Tuning a nanobody against a bacterial PEP-CTERM sorting domain-containing protein

Target sequence: MSSTTLRIIALALGAAGLAGQAQAAAITLTDGALAYQQNFDSLAKSGTSSSLPAGWSFLETLGNANTSYAAGTGSDNAGNTYSFGSAGSSERALGGLQSGNLLSVFGASFTNQASRSVASVAIAYVGEQWRLGASGRNDRLNFQYSTNASSLSTGTWTDVDALDFVSPISTGSARALDGNLAANSRSLNSSLNGLNLAQGATLWLRWNDFNASGADDGLAVDNFSLNATLAPVPEPGSYALLLAGLGVVGLVSRRRLGR

Starting nanobody: QVQLVESGGGLVQAGGSLRLSCTASGRTSSISAMAWFRQAPGKERDRVSAIRLKDGGTWYHDSVKGRFTISRDNAKNTVYLQMNSLKPEDTAVYYCAASEDEIFGTTEGADYWGQGTQVTVSS

Predicted starting complex, target first:
């Protein structure tokens, strides 16, 4: 079996397993709505939840995987997907903490419903560190996009290193960190160029933390924005008018020279 | 396509060490991660360790953390698993796997598999 055949079989089984659950709708890009912002303040502030903003999803794998994330301050070192924030605060960030029994991936999808292809998107977000798990190394949220995925685990993915969040704190004892503080966060921005995302096609974005040596860090995404730029529409008559105009100038010039 | 060839398995006494190697050949530039899985008799195939080729980030199952070390030699397209302080419960067939997608769990998501190498730890 080719690897492509195996992925198709796994996707079909995954889709069949989700037949009784609503798939989160992709965020739509339209001619009138090419900008999108997400501050994650709708994430749970306590306990657990499976509810994410429209277009966002997470995927957990390995033995402790489930379909819920937890609200946390970074004080818990358990592998999970997290709504990170101060206790009870409405200011939340979407993140995770990886472990030997749980890997977490999260991301969003955007469907082009505009009248033209999306040529590029500008992406910005704030990476936040909510826990230092071990010192002497930095952890990383790896950012990727796909124009052919149908889920966080299908398709082919392109790295954009400028959008990776590298943990800013790597010294001291393992501890919770307030990821809202400037010292524990970084603003990141870059553009995805050459997308050629046709009308009806979907752009997927994801963040994946490959577990760091020792206990993992708690890393999160906040204040996400995306601004799409559509491809220019060739003017069907513009080049014809230009060529016709040049022809007229040529003919007039030739007649005057022939006098 | 990618082909994976493992080596280094064998019989070892409890407390001993082995070093497994996995060499990738073919269209290796498309590979984002490599991993070691193991399957003991009557058990599911479990991921033991993984390495992200982009930055060398590593992952270890809790049962091997502190005892096993995954490493790579990108020039040779080879990943190693150094297995120290081996226990009888580490007895399994060890499989090298590779994926074009750096996220993959037990057996899903892996694009390429080796044939496996037997590791036997005697008490």
């Amino acid at each position: 079996m080719s690897s492509t055949t195996l992925r198709i079989i796994a996707l079909a089984l995954g889709a069949a397993g989700l037949a009784g659950q609503a798939q989160a709708a992709a965020i739509t890009l339209t001619d009138g709505a090419l900008a999108y912002q997400q501050n994650f303040d709708s994430l749970a502030k306590s306990g657990t939840s499976s509810s994410l903003p429209a277009g966002w999803s997470f995927l957990e794998t390995l033995g402790n995987a489930n379909t819920s994330y937890a609200a946390g301050t970074g004080s818990d070192n358990a592998g999970n997907t997290y709504s990170f924030g101060s206790a009870g605060s409405s200011e939340r960030a979407l993140g995770g903490l990886q472990s030997g029994n749980l890997l977490s991936v999260f991301g969003a999808s955007f469907t082009n419903q505009a009248s033209r292809s999306v040529a590029s998107v500008a992406i910005a977000y704030v990476g936040e560190q909510w826990r230092l798990g071990a010192s002497g190394r930095n952890d990383r949220l790896n950012f990727q996009y796909s124009t052919n995925a149908s889920s966080l685990s299908t398709g082919t993915w392109t790295d954009v290193d400028a959008l990776d969040f590298v943990s800013p704190i790597s010294t001291g004892s393992a501890r919770a960190l307030d990821g809202n503080l400037a010292a524990n966060s970084r603003s990141l921005n870059s553009s995805l160029n050459g997308l050629n995302l046709a009308q009806g096609a979907t752009l997927w974005l994801r963040w994946n933390d490959f577990n760091a040596s020792g206990a993992d860090d708690g890393l999160a995404v906040d204040n996400f924005s995306l601004n799409a730029t559509l491809a220019p529409v060739p003017e069907p008559g513009s080049y014809a008018l230009l060529l016709a105009g040049l022809g007229v100038v040529g003919l007039v010039s030739r007649r005057r020279l022939g006098r | 396509q990618v082909q994976l060839v493992e080596s280094g398995g064998g019989l070892v006494q409890a407390g001993g060490s082995l070093r497994l190697s996995c060499t990738a050949s073919g269209r290796t530039s498309s590979i984002s991660a490599m991993a070691w899985f193991r399957q003991a008799p009557g058990k599911e195939r479990d991921r033991v360790s993984a390495i992200r080729l982009k930055d060398g980030g590593t992952w270890y199952h809790d049962s091997v953390k502190g005892r096993f070390t995954i490493s790579r030699d990108n020039a040779k397209n080879t990943v190693y698993l150094q297995m120290n302080s081996l226990k009888p419960e580490d007895t399994a067939v060890y499989y090298c796997a590779a994926s074009e997608d750096e996220i993959f769990g037990t057996t899903e998501g892996a694009d390429y598999w080796g044939q496996g190498t037997q590791v036997t730890v005697s008490s």

The site spans target strands carrying L103, N142, R206 and N208, and loops carrying L62, R140, D159 and F210. The nanobody meets it mainly through its CDR2 and CDR3 loops. Numbering runs sequentially along each chain. All structures and binding effects are computed, and none has been checked by experiment. Each mutant is compared with the working design, the best so far.

What does D55Y/T58N do in CDR2? Prediction: computed binding goes down sharply. Binder D55 forms a salt bridge with target R140, which neutral tyrosine cannot keep, while binder T58 only grazes the target's F210 loop. The lost charge pair is a plausible cause, though the mutant yields no reliable model.

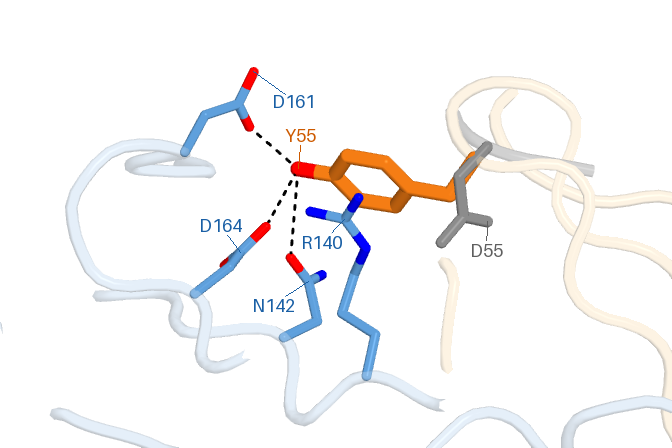
D55Y near target R140 and N142, with the old side chain gray, the new one orange and target residues blue. Here and below, any dashes link polar atoms that lie close in one sampled model; some don't hold up in repeat predictions, and the text doesn't count them.

How does I51Y/R52L fare in the same loop? Prediction: it binds far more weakly, with no trustworthy placement. Binder R52 lies against target F210, and I51 just brushes that ring. Leucine removes a positive charge near target R140, but it may lack arginine's reach, or the bulky tyrosine may disturb the loop.

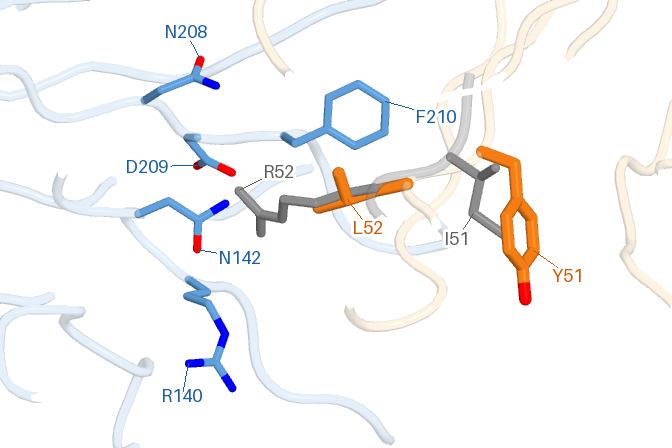
I51Y/R52L with target R140, N142 and F210.

What about D101H/Y112T in CDR3? Prediction: the mutant underperforms badly in silico. Binder D101 pairs with target R206, whereas Y112 has no stable contact. Its pose is uncertain, but histidine's lack of negative charge may be the cost.

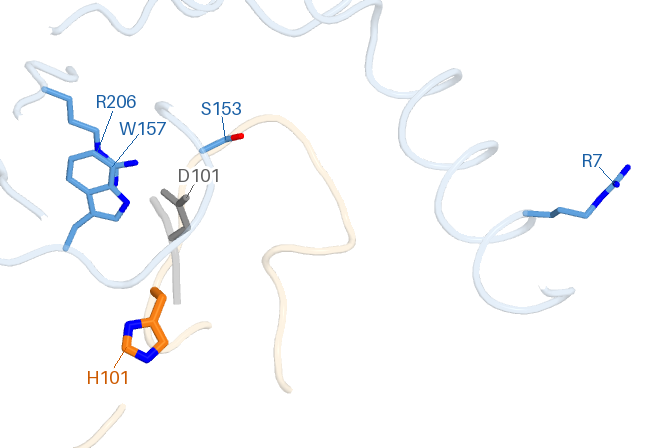
D101H with target W157 and R206.

What follows from swapping two CDR3 acids for amides, E100Q/E102N? Prediction: computed binding goes down. Binder E102 hydrogen-bonds to target N142 and N208, while E100 makes no lasting contact. The shorter asparagine may fall short of those partners, though the complex is too uncertain to tell.

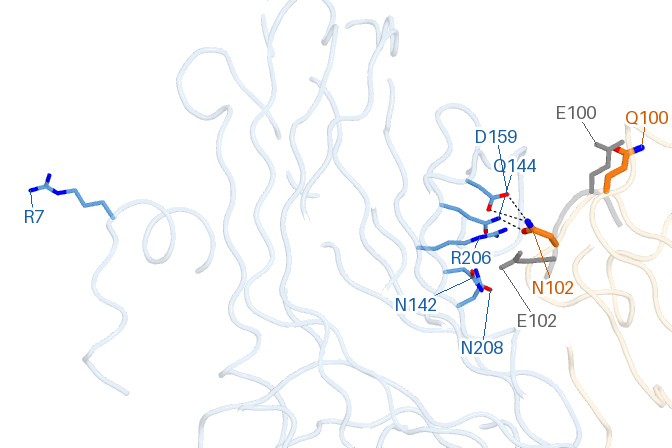
E100Q/E102N with target N142, D159 and N208.

Further along CDR3, what does F104I/E108T do? Prediction: it binds more weakly, and its placement is unclear. Binder F104 has no persistent contact and E108 only skims target T61, so the contacts do not explain the decline.

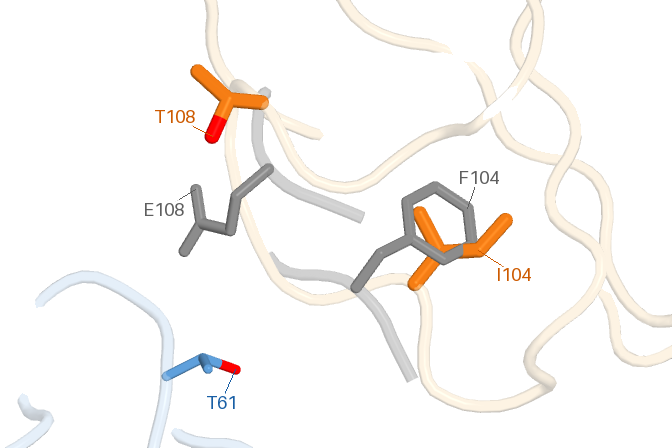
F104I/E108T laid onto the earlier design's pose, with target T61.

And F104L/G105V? Prediction: computed binding goes up greatly, and this becomes the working design. Binder L104 lightly touches target S153, while binder V105 loses glycine's faint contact with target T61 and L62. These contacts hardly explain the gain. Valine might stiffen the loop, but neither mutation is tested alone.

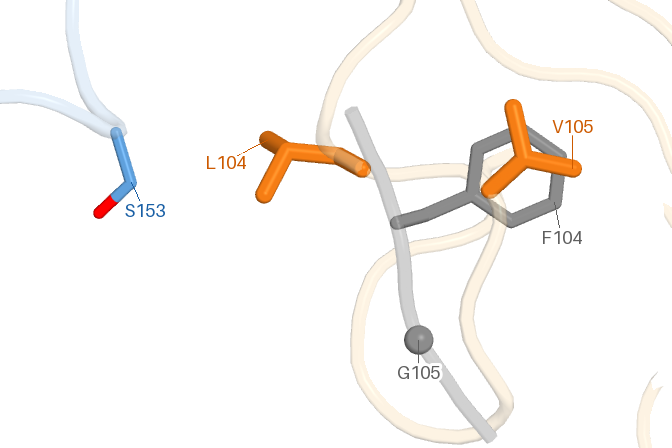
F104L/G105V with target S153, the old binder laid onto the new pose.

Back in CDR2, how does R52F/T58V compare? Prediction: it binds much more weakly and gives no dependable pose. Binder R52 rests on target F210, with T58 at the edge of the same target loop. Phenylalanine might seem suited to an aromatic neighbor, but like leucine it gives up arginine's polar tip, which may matter here.

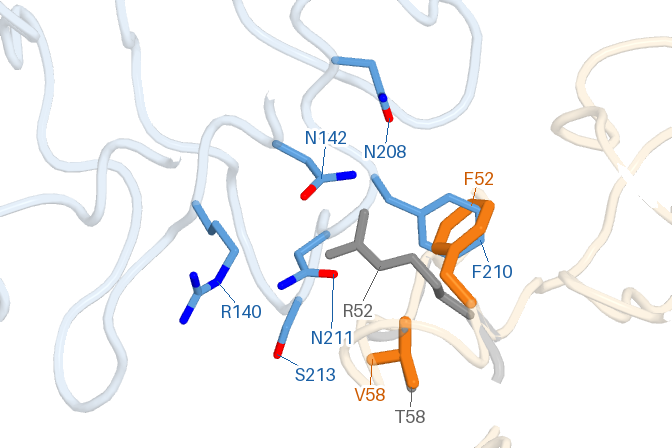
R52F/T58V laid onto the earlier design's pose, with target R140, N142 and F210.

What happens with E102Y/E108D in CDR3? Prediction: the mutant outperforms in silico and becomes the working design. Binder Y102 keeps the hydrogen bonds to target N142 and N208, adds packing against N208 and F210, and removes a negative charge near target D159. Binder D108 only grazes target R7.

The pose also shifts: binder R52 takes over from K54 in hydrogen-bonding to target N142 and gains a salt bridge to target D159. Tyrosine's combination of ring and hydroxyl is a likely contributor, although the two mutations arrive together.

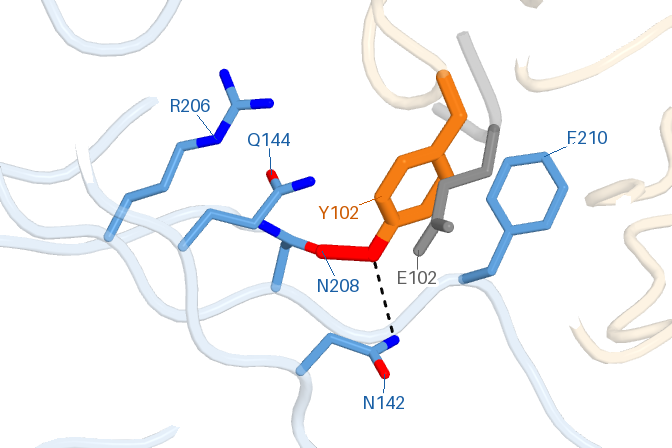
E102Y with target N142, N208 and F210.

How does A50I/Y102N, spanning both loops, perform? Prediction: computed binding falls steeply. Binder A50 and Y102 both sit against target F210. Isoleucine may crowd that spot, and asparagine gives up the ring's packing, but no credible pose emerges to distinguish these explanations.

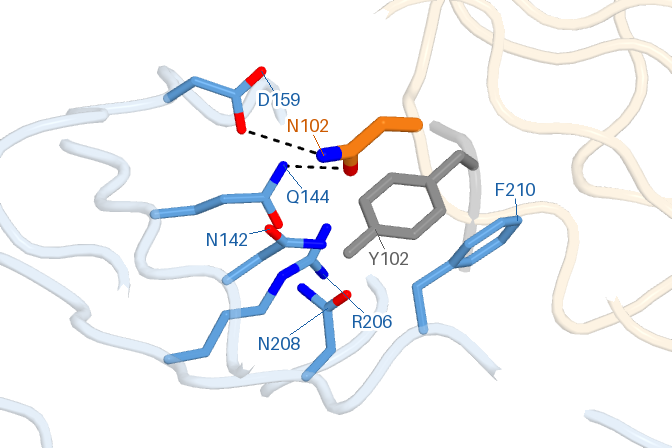
Y102N with target N142, N208 and F210.

What if two CDR3 threonines change, as T106F/T107V? Prediction: binding is about the same, and the working design stays. Binder F106 keeps threonine's contact with target L103 and adds T61 and L62. Binder V107 loses the packing on target L11, merely brushing L59, T61 and S153. Elsewhere, binder Y102 gains contact with target Q144, while binder V105 leaves target F210, which it touches in the working design. Gains and losses seem to cancel.

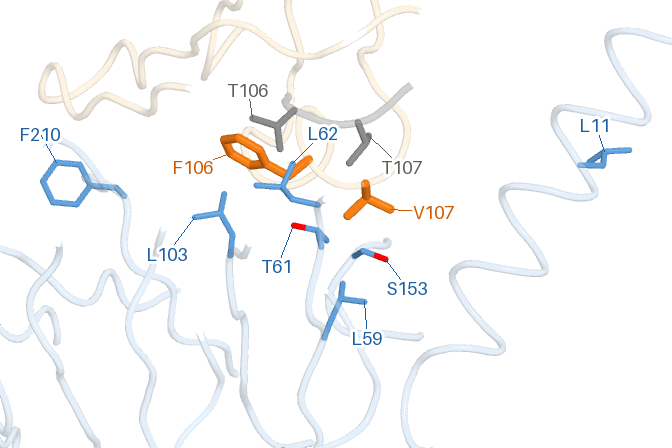
T106F/T107V with target L11, T61, L62 and L103.

What comes of G57Y/Y102S? Prediction: it underperforms by a wide margin in silico, with an unresolved pose. Serine keeps a hydroxyl at binder position 102 but probably cannot span the distance to target N142 and N208 or cover F210. Binder G57, barely in contact with target F210, may also lack room for a ring.

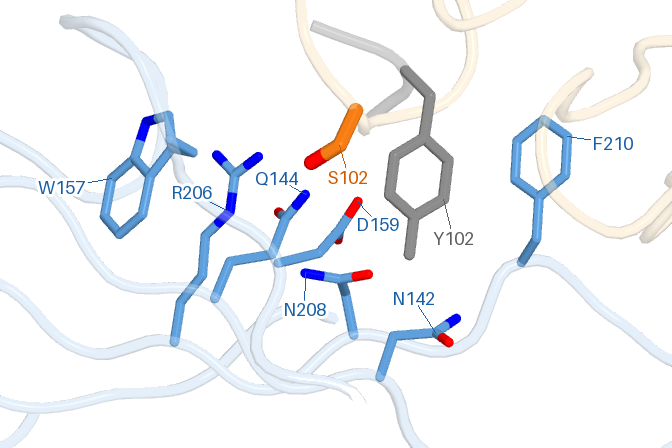
Y102S laid onto the earlier design's pose, with target N142, N208 and F210.

How does I51L/L104Y behave? Prediction: binding is far weaker, and the model is unreliable. Binder I51 only skims target F210, as L104 does target L11 and S153. Such light contacts leave the drop unexplained, though a change in loop shape is possible.

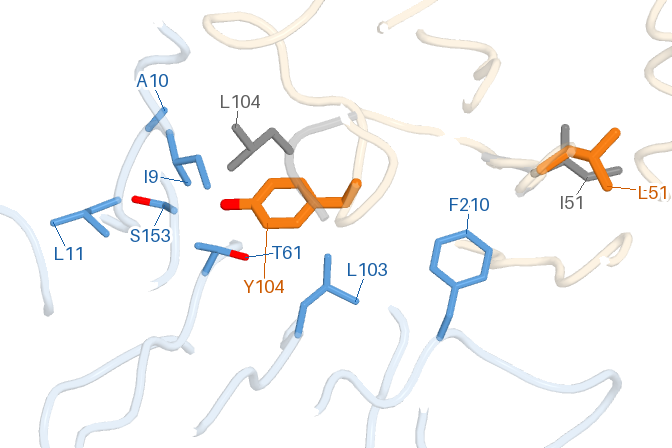
I51L/L104Y with target L11, S153 and F210.

What is the effect of I103G/A110T in CDR3? Prediction: computed binding goes far down. Binder I103 nestles against target V105, S153, R206 and N208, while A110 makes no regular contact. Glycine would leave that patch uncovered and loosen the loop, a reasonable inference although the mutant cannot be placed with confidence.

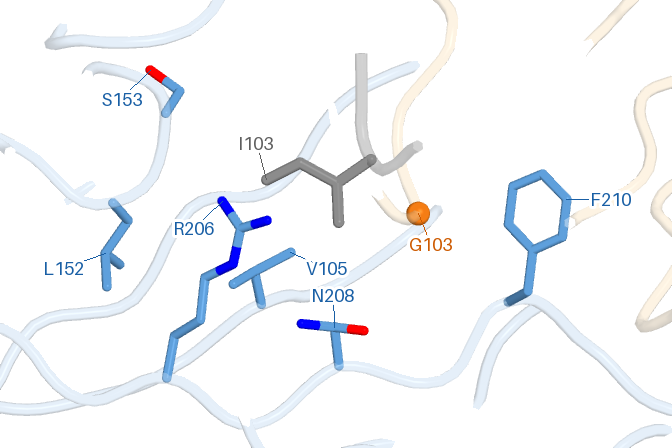
I103G laid onto the earlier design's pose, with target V105, S153, R206 and N208.

And W59Q/D101E, with a change in each loop? Prediction: it binds much more weakly, without a convincing pose. Binder W59 lies across target L62, G100, L103, F210 and N211, and hydrogen-bonds to the target's S99 backbone. Glutamine is unlikely to replace so broad a surface. Glutamate keeps the charge of binder D101, but its extra length could misalign the salt bridge to target R206.

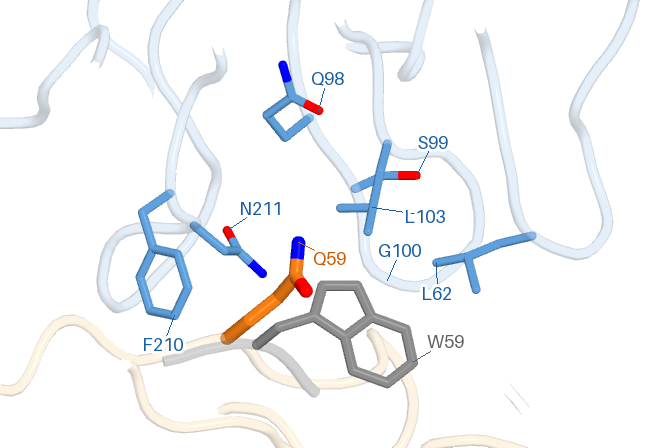
W59Q with target L62, S99, L103 and F210.

The best design overall carries E102Y/F104L/G105V/E108D. It is predicted to bind far more tightly than the starting nanobody, with a confidently modeled interface.

Final nanobody: QVQLVESGGGLVQAGGSLRLSCTASGRTSSISAMAWFRQAPGKERDRVSAIRLKDGGTWYHDSVKGRFTISRDNAKNTVYLQMNSLKPEDTAVYYCAASEDYILVTTDGADYWGQGTQVTVSS

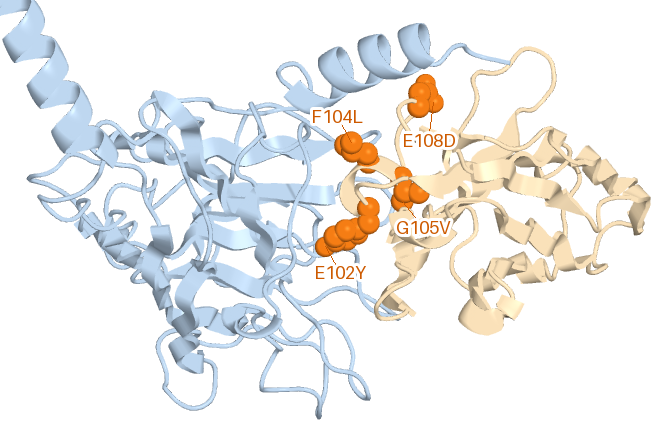
The final complex, with the target pale blue, the binder pale orange and the side chains that differ from the start as orange spheres.

What does this target want? The predictions favor covering target F210 and the nearby L62 and L103, using binder W59, small A50, the stem of R52, Y102 and V105. At binder position 102 they favor a long side chain that both packs and hydrogen-bonds to target N142 and N208, and at 103 a hydrophobic one against target V105 and R206. They also favor matched charges: binder R52 and K54 toward the target's acidic D159 region, and binder D101 toward target R206. Leucine at binder 104 with valine at 105 is favored as a pair, while 106 and 107 tolerate the hydrophobic substitutions tried.

The models argue against shrinking binder W59, Y102 or I103, making R52 hydrophobic, or removing the charge of D55 or D101. Because every mutant carries two mutations, each of these single-position lessons remains an inference.